Substitutions in a nanobody designed against a Bacillales Hpt domain

The target, an Hpt domain-containing protein from Bacillales (possibly one domain of it): MKNNQHLIDEETVASIKALDEDGEGLFAGLIGMFKTDTPPRLEALRLALDSSDSASIAGIAHSLKSGSLSIGAGYFASLCASIEQQARRGDLTSSRSLDSLLASVFTDTCRALEQRME

The starting nanobody binder: QVQLVESGGGLVQPGGSLRLSCAASGFPLRLFPTGWFRQDPGKEREFVAALSPLRGKTAYADSVKGRFTISRDNAKNTLYLQMNNPKPEDTAVYYCARGDNIFNPGDEDDYYYWGQGTQVTVSS

Predicted complex (target, then binder):
Amino acid sequence: MKNNQHLIDEETVASIKALDEDGEGLFAGLIGMFKTDTPPRLEALRLALDSSDSASIAGIAHSLKSGSLSIGAGYFASLCASIEQQARRGDLTSSRSLDSLLASVFTDTCRALEQRME
Amino acid sequence: QVQLVESGGGLVQPGGSLRLSCAASGFPLRLFPTGWFRQDPGKEREFVAALSPLRGKTAYADSVKGRFTISRDNAKNTLYLQMNNPKPEDTAVYYCARGDNIFNPGDEDDYYYWGQGTQVTVSS
Repeated sequence: MKNNQHLIDEETVASIKALDEDGEGLFAGLIGMFKTDTPPRLEALRLALDSSDSASIAGIAHSLKSGSLSIGAGYFASLCASIEQQARRGDLTSSRSLDSLLASVFTDTCRALEQRME
Repeated sequence: QVQLVESGGGLVQPGGSLRLSCAASGFPLRLFPTGWFRQDPGKEREFVAALSPLRGKTAYADSVKGRFTISRDNAKNTLYLQMNNPKPEDTAVYYCARGDNIFNPGDEDDYYYWGQGTQVTVSS
């Protein structure tokens, strides 16, 4: 197993597990929804970048950042935060460069989150 | 394919009661912060009530505390707002919403899925 500690905010993961005092599977459920919700948002982001729609780019990146922070996907969230900031100031070249990393980082992040379900 | 559909709005007398429903599909209500917001024409949308995941801790705007109650039925995947003793200033379009921030359910900026709204009118 690769070391993925840089991808995950361990304090956030611990906090989610602490909320689930009755063991109802909160963390696992949130991972499932992250895996379901994120790909369509990544596709929308790519389409917004293709059309140079800075406002849509910033909005979609903001939503990706928020959802990722909430489950402890800190590195993926930081990429989304950078895209959001760059789009708001009109730097779409930098936004496109970071977007090219998102699919692979998302895949690695999901694996890292799943390793922490124990 | 997250969807939220509000119902139950209408005309109500001051001091009466009204119950709003929000049918959710595409996600289980118990795993996400969900809540009610409202908006008058020309004004910013305001927070009314929210329900945390799992144990269902409630949060209320000060203006509705003691009068409105948020609840959910996990089996029906439906969120409710019971509006008791409504006042004319409660007149608004009411929206059901789902957020992604399980730690702060009252922050509108973290709500990304919204219903189309249901009108509540409290006669004066």

The site is mostly helical. Target Leu26, Gly29, Leu30 and Met33 form a nonpolar patch beside a loop carrying Asp20, Glu24 and Gly25. Target Asp37 and Arg41 supply opposite charges, His62, Ser63, Ser66 and Ser70 offer hydrogen bonds, and Thr12, Ser15, Ile16 and Leu19 add further helical surface. Numbering is sequential along each chain and follows no antibody scheme.

Every structure and binding outcome here is computed, not measured. Each step modifies the best design so far, the incumbent, and is compared with it.

Step 1 introduces Phe27Leu/Tyr112Val into the binder, and predicted affinity is severely compromised. In the incumbent, Tyr112 of CDR3 lies against target His62, Ser63 and Ser66, hydrogen bonding to His62 and Ser66, while Phe27 of CDR1 only grazes target Met33. Valine cannot make those side-chain bonds, but the variant has no reliable modelled placement, and neither substitution can be blamed alone.

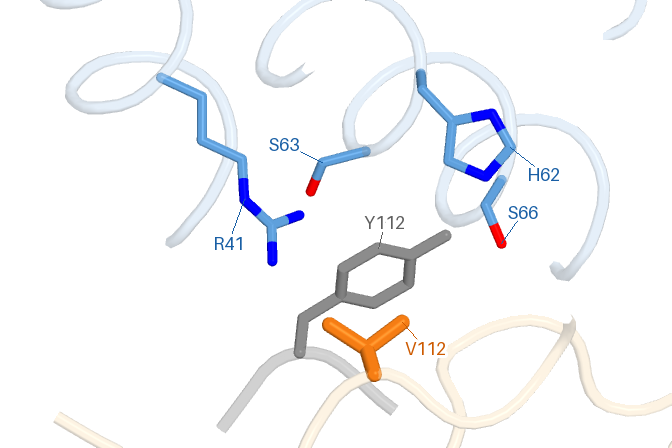
Tyr112Val beside target Arg41, His62, Ser63 and Ser66, with the old side chain gray, the new one orange and target residues blue. These views use one predicted model apiece and draw its polar contacts as dashes; the discussion ignores those that don't recur across predictions.

Relative to the incumbent, Leu31Phe/Phe32Ala/Asp109His/Tyr112Ala in step 2 is predicted to bind better. In CDR1, Leu31 meets only target Gly29, whereas Phe31 also covers target Glu24, Gly25 and Leu26. Glycines leave backbone exposed, which may suit a flat ring. Binder Ala32 keeps target Met33 but gives up Leu30, and position 109 still just brushes target His62.

Binder Ala112 loses the tyrosine's hydrogen bonds, but Asp110 gains one to target His62, and Tyr113 switches its bond from target Arg41 to Asp37. All four substitutions are carried forward, and the credit belongs to the group.

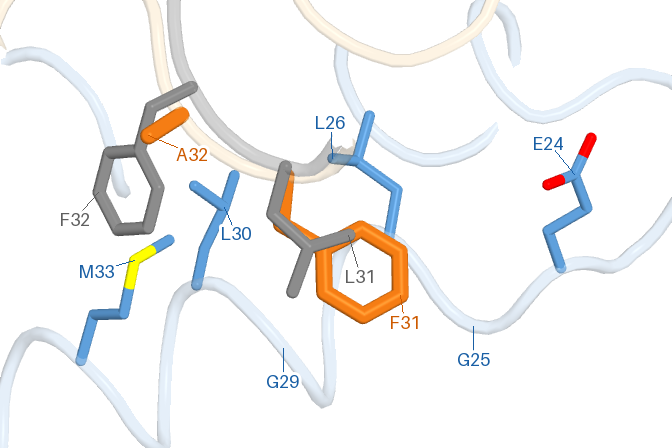
Leu31Phe/Phe32Ala with target Glu24, Gly25, Leu26, Gly29, Leu30 and Met33.

In step 3, the binder with Glu108Ile is expected to bind more avidly than the incumbent. Neither side chain at this CDR3 position makes lasting contact with the target, although binder Asp100 now rests against target Ser66. The effect may be indirect, perhaps through loop shape. Ile108 is kept.

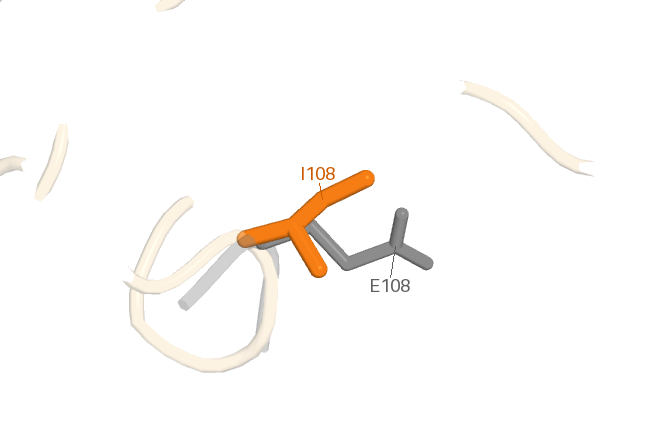
Glu108Ile, with no target residue near enough to draw.

Introduced in step 4, Phe31Tyr/Ala32Trp/Ile102Asn/Ala112Asp gives a much lower predicted affinity. No dependable complex emerges, so only the old contacts offer clues. Binder Ile102 in CDR3 sits against target Leu30, a poor partner for polar asparagine, and tryptophan may crowd the spot where Ala32 meets target Met33. The incumbent stays.

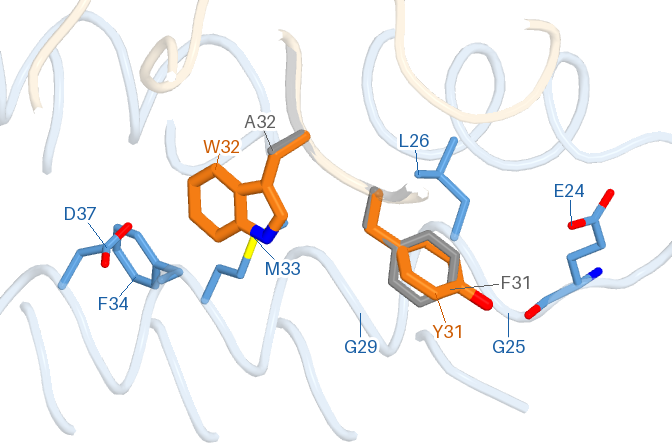
Phe31Tyr/Ala32Trp laid onto the earlier design's pose, near target Gly25, Leu26, Gly29, Met33 and Asp37.

Relative to the incumbent, Ala32Leu/Leu54Tyr/Ile102Val/Phe103Gly in step 5 is predicted to bind far worse. This variant cannot be placed with confidence either. Glycine removes the CDR3 ring that touches target Thr12 and Ser70, and valine shortens the side chain at target Leu30. Bulk is added at target Met33 and where Leu54 of CDR2 meets target Asp20, Glu24 and Leu26. Any of these could contribute, and none is kept.

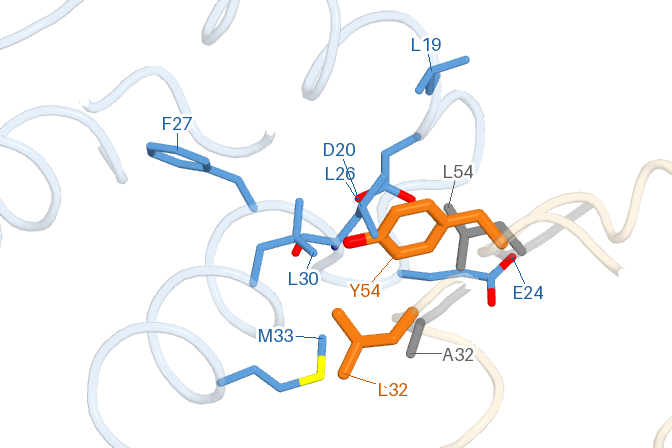
Leu54Tyr/Ala32Leu laid onto the earlier design's pose, near target Asp20, Glu24, Leu26, Leu30 and Met33.

In step 6, the binder with Arg30Tyr/Ala32Gly/Asp110Gly/Tyr113Val is expected to bind much less avidly than the incumbent. It removes side chains that make a salt bridge (Arg30 to target Glu24) and hydrogen bonds (Asp110 to target His62 and Ser66, Tyr113 to target Asp37). Losing these polar links is a plausible cause, though the new arrangement is too uncertain to read. The set is dropped.

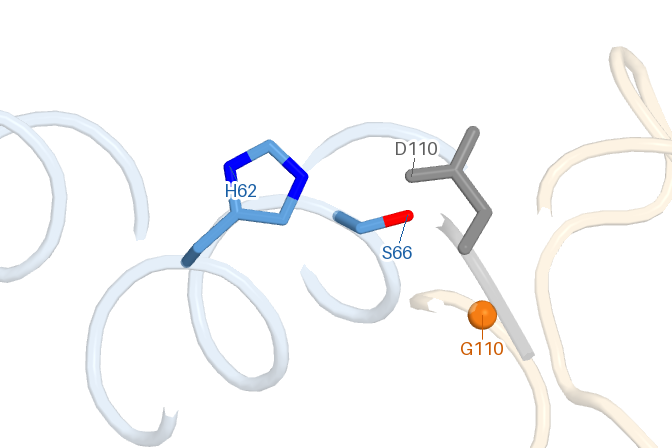
Asp110Gly with target His62 and Ser66.

Introduced alone in step 7, Phe31Leu lowers predicted affinity. The incumbent's ring spans target Gly25, Leu26 and Gly29, while leucine reaches only Leu26. This reversal isolates one part of step 2 and suggests that a broad, flat side chain suits the surface better than a branched one. Phe31 stays.

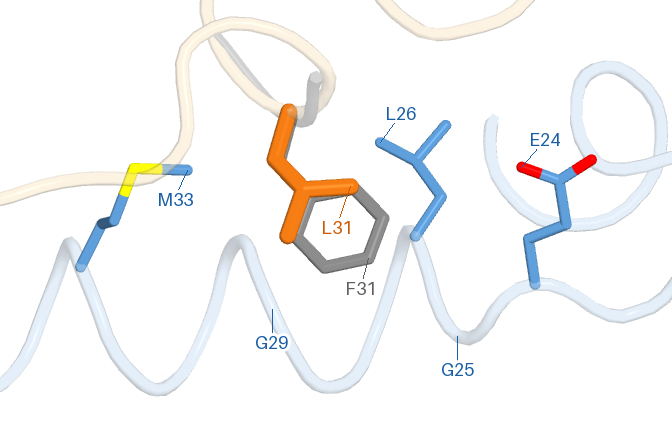
Phe31Leu with target Glu24, Gly25, Leu26, Gly29 and Met33.

Against the incumbent, Asp110His in step 8 is modelled as binding far worse. Aspartate hydrogen bonds to target His62 and Ser66, whereas histidine scarcely reaches Ser66. Elsewhere in CDR3, Ile102 loses its backbone hydrogen bond with target Ser70, and Phe103 trades target Thr12 for Ile16. The compact carboxylate, able to accept bonds from both partners, probably anchors the loop, and it is retained.

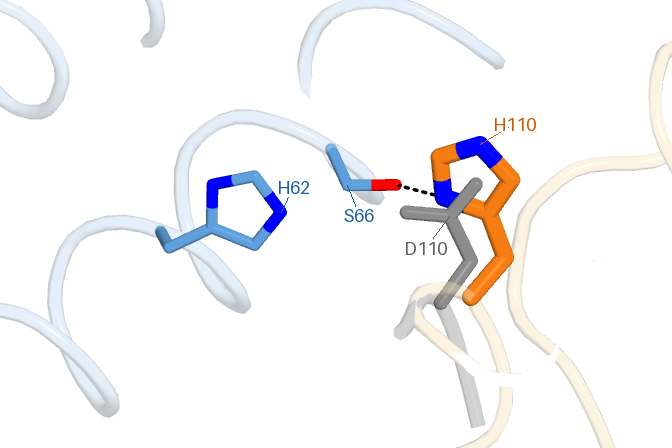
Asp110His with target His62 and Ser66.

In step 9, the binder with Arg55Gly/Pro105Val is expected to bind more avidly than the incumbent. Gly55 in CDR2 gives up a salt bridge with target Glu21, and position 105 in CDR3 has no persistent target contact before or after. Binder Ile102 gains packing against target Ser70. Both substitutions allow more backbone freedom, which may let the loops settle, but their contributions cannot be separated. Both are carried forward.

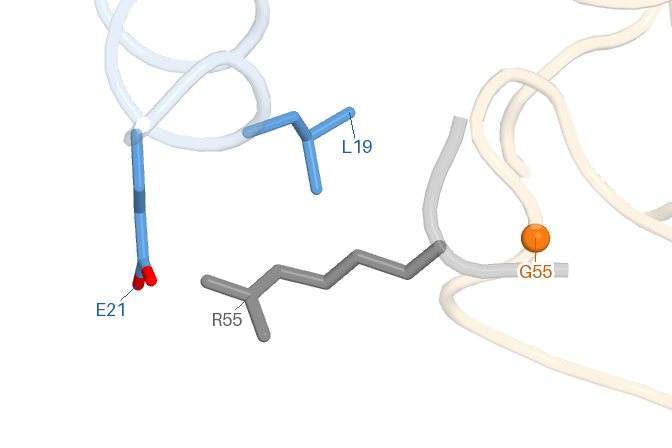
Arg55Gly with target Leu19 and Glu21.

Introduced in step 10, Asn101Leu sharply compromises predicted affinity. Asparagine in CDR3 only skims target Ser66 and Ser70. Leucine presses against Ser66, but binder Phe103 loses its hold on target Thr12 and Ser70. A nonpolar group among these serines may displace the neighbouring ring, so a new contact need not be a net gain. Asn101 stays.

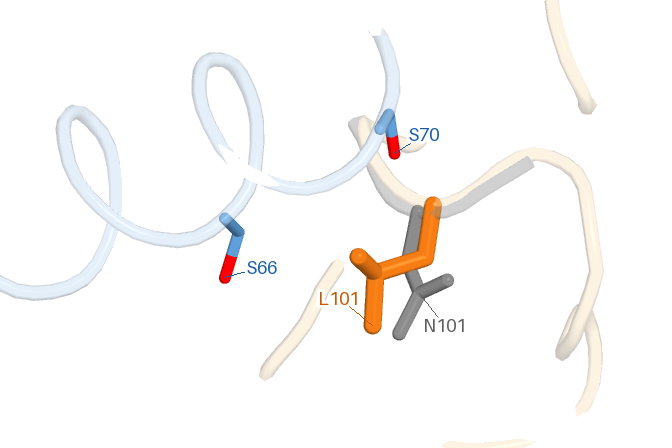
Asn101Leu with target Ser66 and Ser70.

Relative to the incumbent, Phe31Leu/Ala32Phe in step 11 is predicted to bind far worse. Restoring these starting residues costs position 31 its contacts with target Glu24 and Gly25. Phe32 reaches target Leu30 as well as Met33, but binder Ile102 and Phe27 lose those respective partners. The drop exceeds that for Phe31Leu alone, hinting that bulk at 32 competes with its neighbours, although the incumbent has changed since step 7. The pair is discarded.

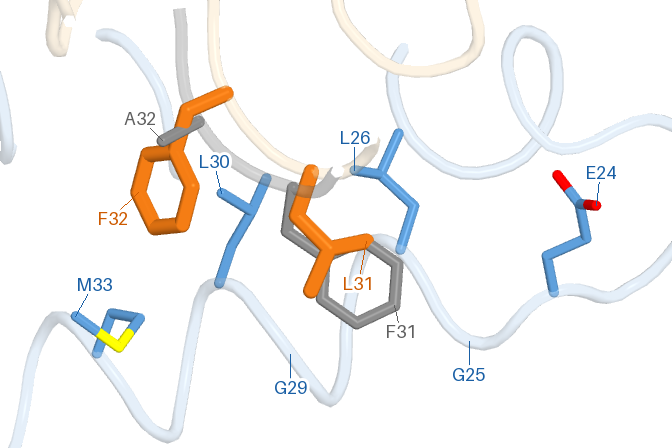
Phe31Leu/Ala32Phe with target Glu24, Gly25, Leu26, Gly29, Leu30 and Met33.

In step 12, the binder with Tyr113Val is expected to bind less avidly than the incumbent. Tyrosine lies against target Asp37 and Arg41 and hydrogen bonds to Asp37, while valine holds no target contact. Reach and a polar tip both seem useful beside this charged pair, and Tyr113 remains.

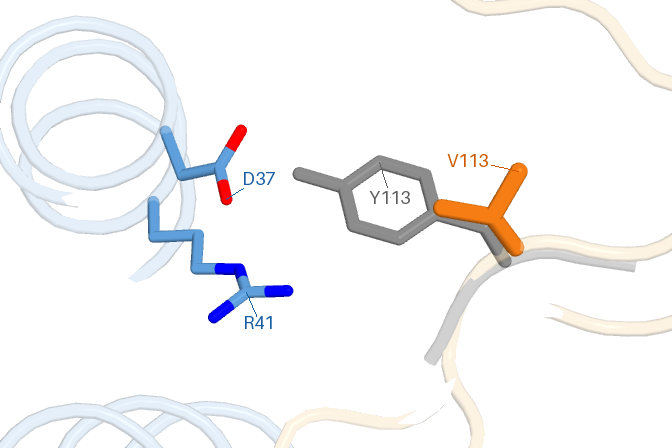
Tyr113Val with target Asp37 and Arg41.

Introduced in step 13, Phe27Ile/Ile102Pro/Ala112Ser/Tyr113Glu greatly reduces computed affinity. Binder position 27 loses target Met33. Pro102, which lacks a backbone NH, touches target Leu19 in place of Leu30 and Ser70, and the backbone hydrogen bond with Ser70 disappears. Ser112 gains a hydrogen bond and Glu113 a salt bridge, both to target Arg41, but Glu113 also brings negative charge near target Asp37. The combined costs apparently outweigh the new bonds, and the incumbent stands.

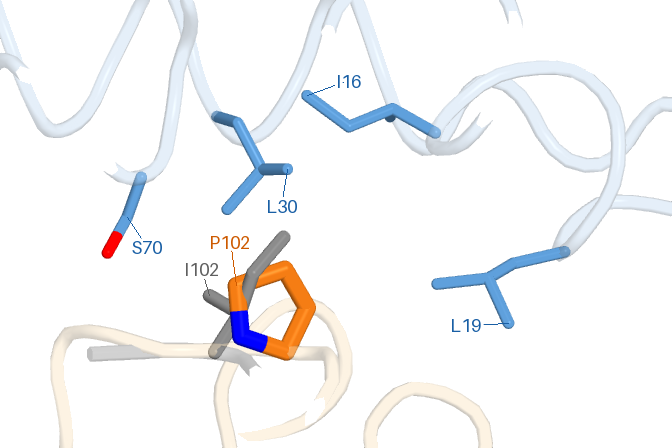
Ile102Pro with target Ile16, Leu19, Leu30 and Ser70.

Compared with the incumbent, Ala112Val in step 14 is predicted to bind worse. Both side chains make only glancing contact with target Arg41 and Ser63, so the contacts do not explain the difference. Ala112 is retained.

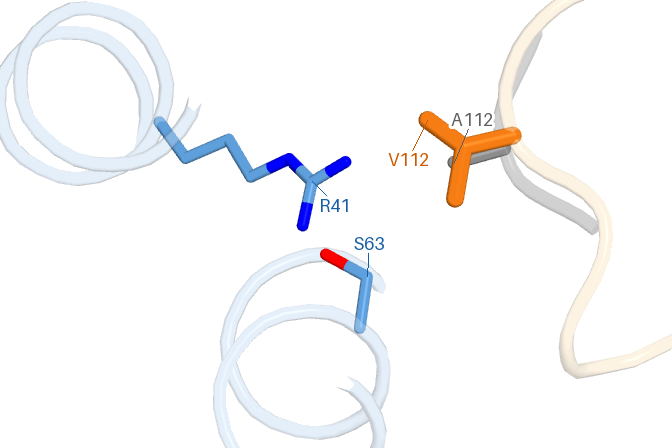
Ala112Val with target Arg41 and Ser63.

In step 15, the binder with Ala32Arg is expected to bind much less avidly than the incumbent. Arginine keeps target Met33, adds Leu30 and forms a salt bridge with target Asp37, while binder Phe31 replaces Phe27 against Met33. As with phenylalanine here, a large side chain seems to displace a neighbour, and burying charge on a nonpolar patch may add to the cost. Ala32 stays.

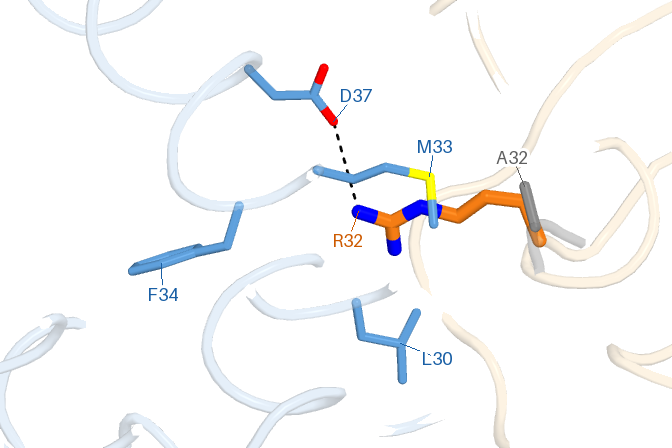
Ala32Arg with target Leu30, Met33, Phe34 and Asp37.

The best design overall is the incumbent from step 9, carrying Leu31Phe/Phe32Ala/Arg55Gly/Pro105Val/Glu108Ile/Asp109His/Tyr112Ala. It is predicted to bind far better than the starting nanobody, with a confidently modelled interface.

Its sequence: QVQLVESGGGLVQPGGSLRLSCAASGFPLRFAPTGWFRQDPGKEREFVAALSPLGGKTAYADSVKGRFTISRDNAKNTLYLQMNNPKPEDTAVYYCARGDNIFNVGDIHDYAYWGQGTQVTVSS

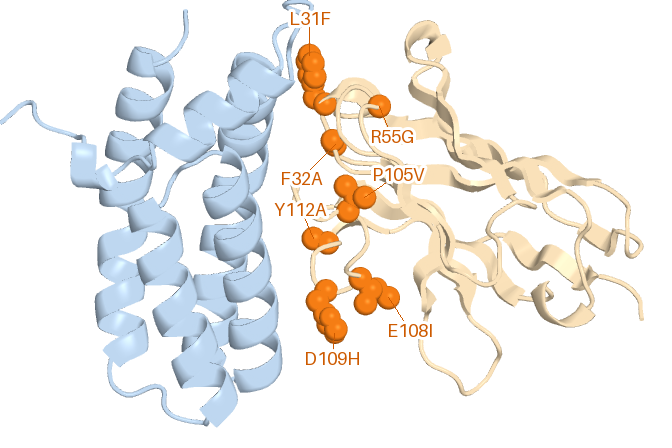
The whole final complex, with the target pale blue, the binder pale orange and side chains that differ from the start as orange spheres.

On the target's nonpolar patch and adjoining loop, the predictions favor a flat aromatic ring at binder position 31 and a small residue at 32, which seems to leave room for binder Phe27 on target Met33 and Ile102 on target Leu30. Binder Leu54 and Phe103 extend the packing, though neither is tested alone.

On the polar side, they favor aspartate at binder position 110 for target His62 and Ser66, and tyrosine at 113 for target Asp37 and Arg41. Binder Arg98 and Asp100 form salt bridges with that same charged pair. Backbone hydrogen bonds link binder Asp100 and Ile102 to target Ser70, and binder His109 to target His62. Alanine is preferred to valine at 112, while Ile108 and the Gly55/Val105 pair are favored without lasting contacts of their own.

The predictions disfavor bulk at binder position 32, leucine at 31 or 101, histidine at 110 and valine at 113. On this target, an added contact or salt bridge appears to be a poor trade when it unseats the packing of neighbouring residues.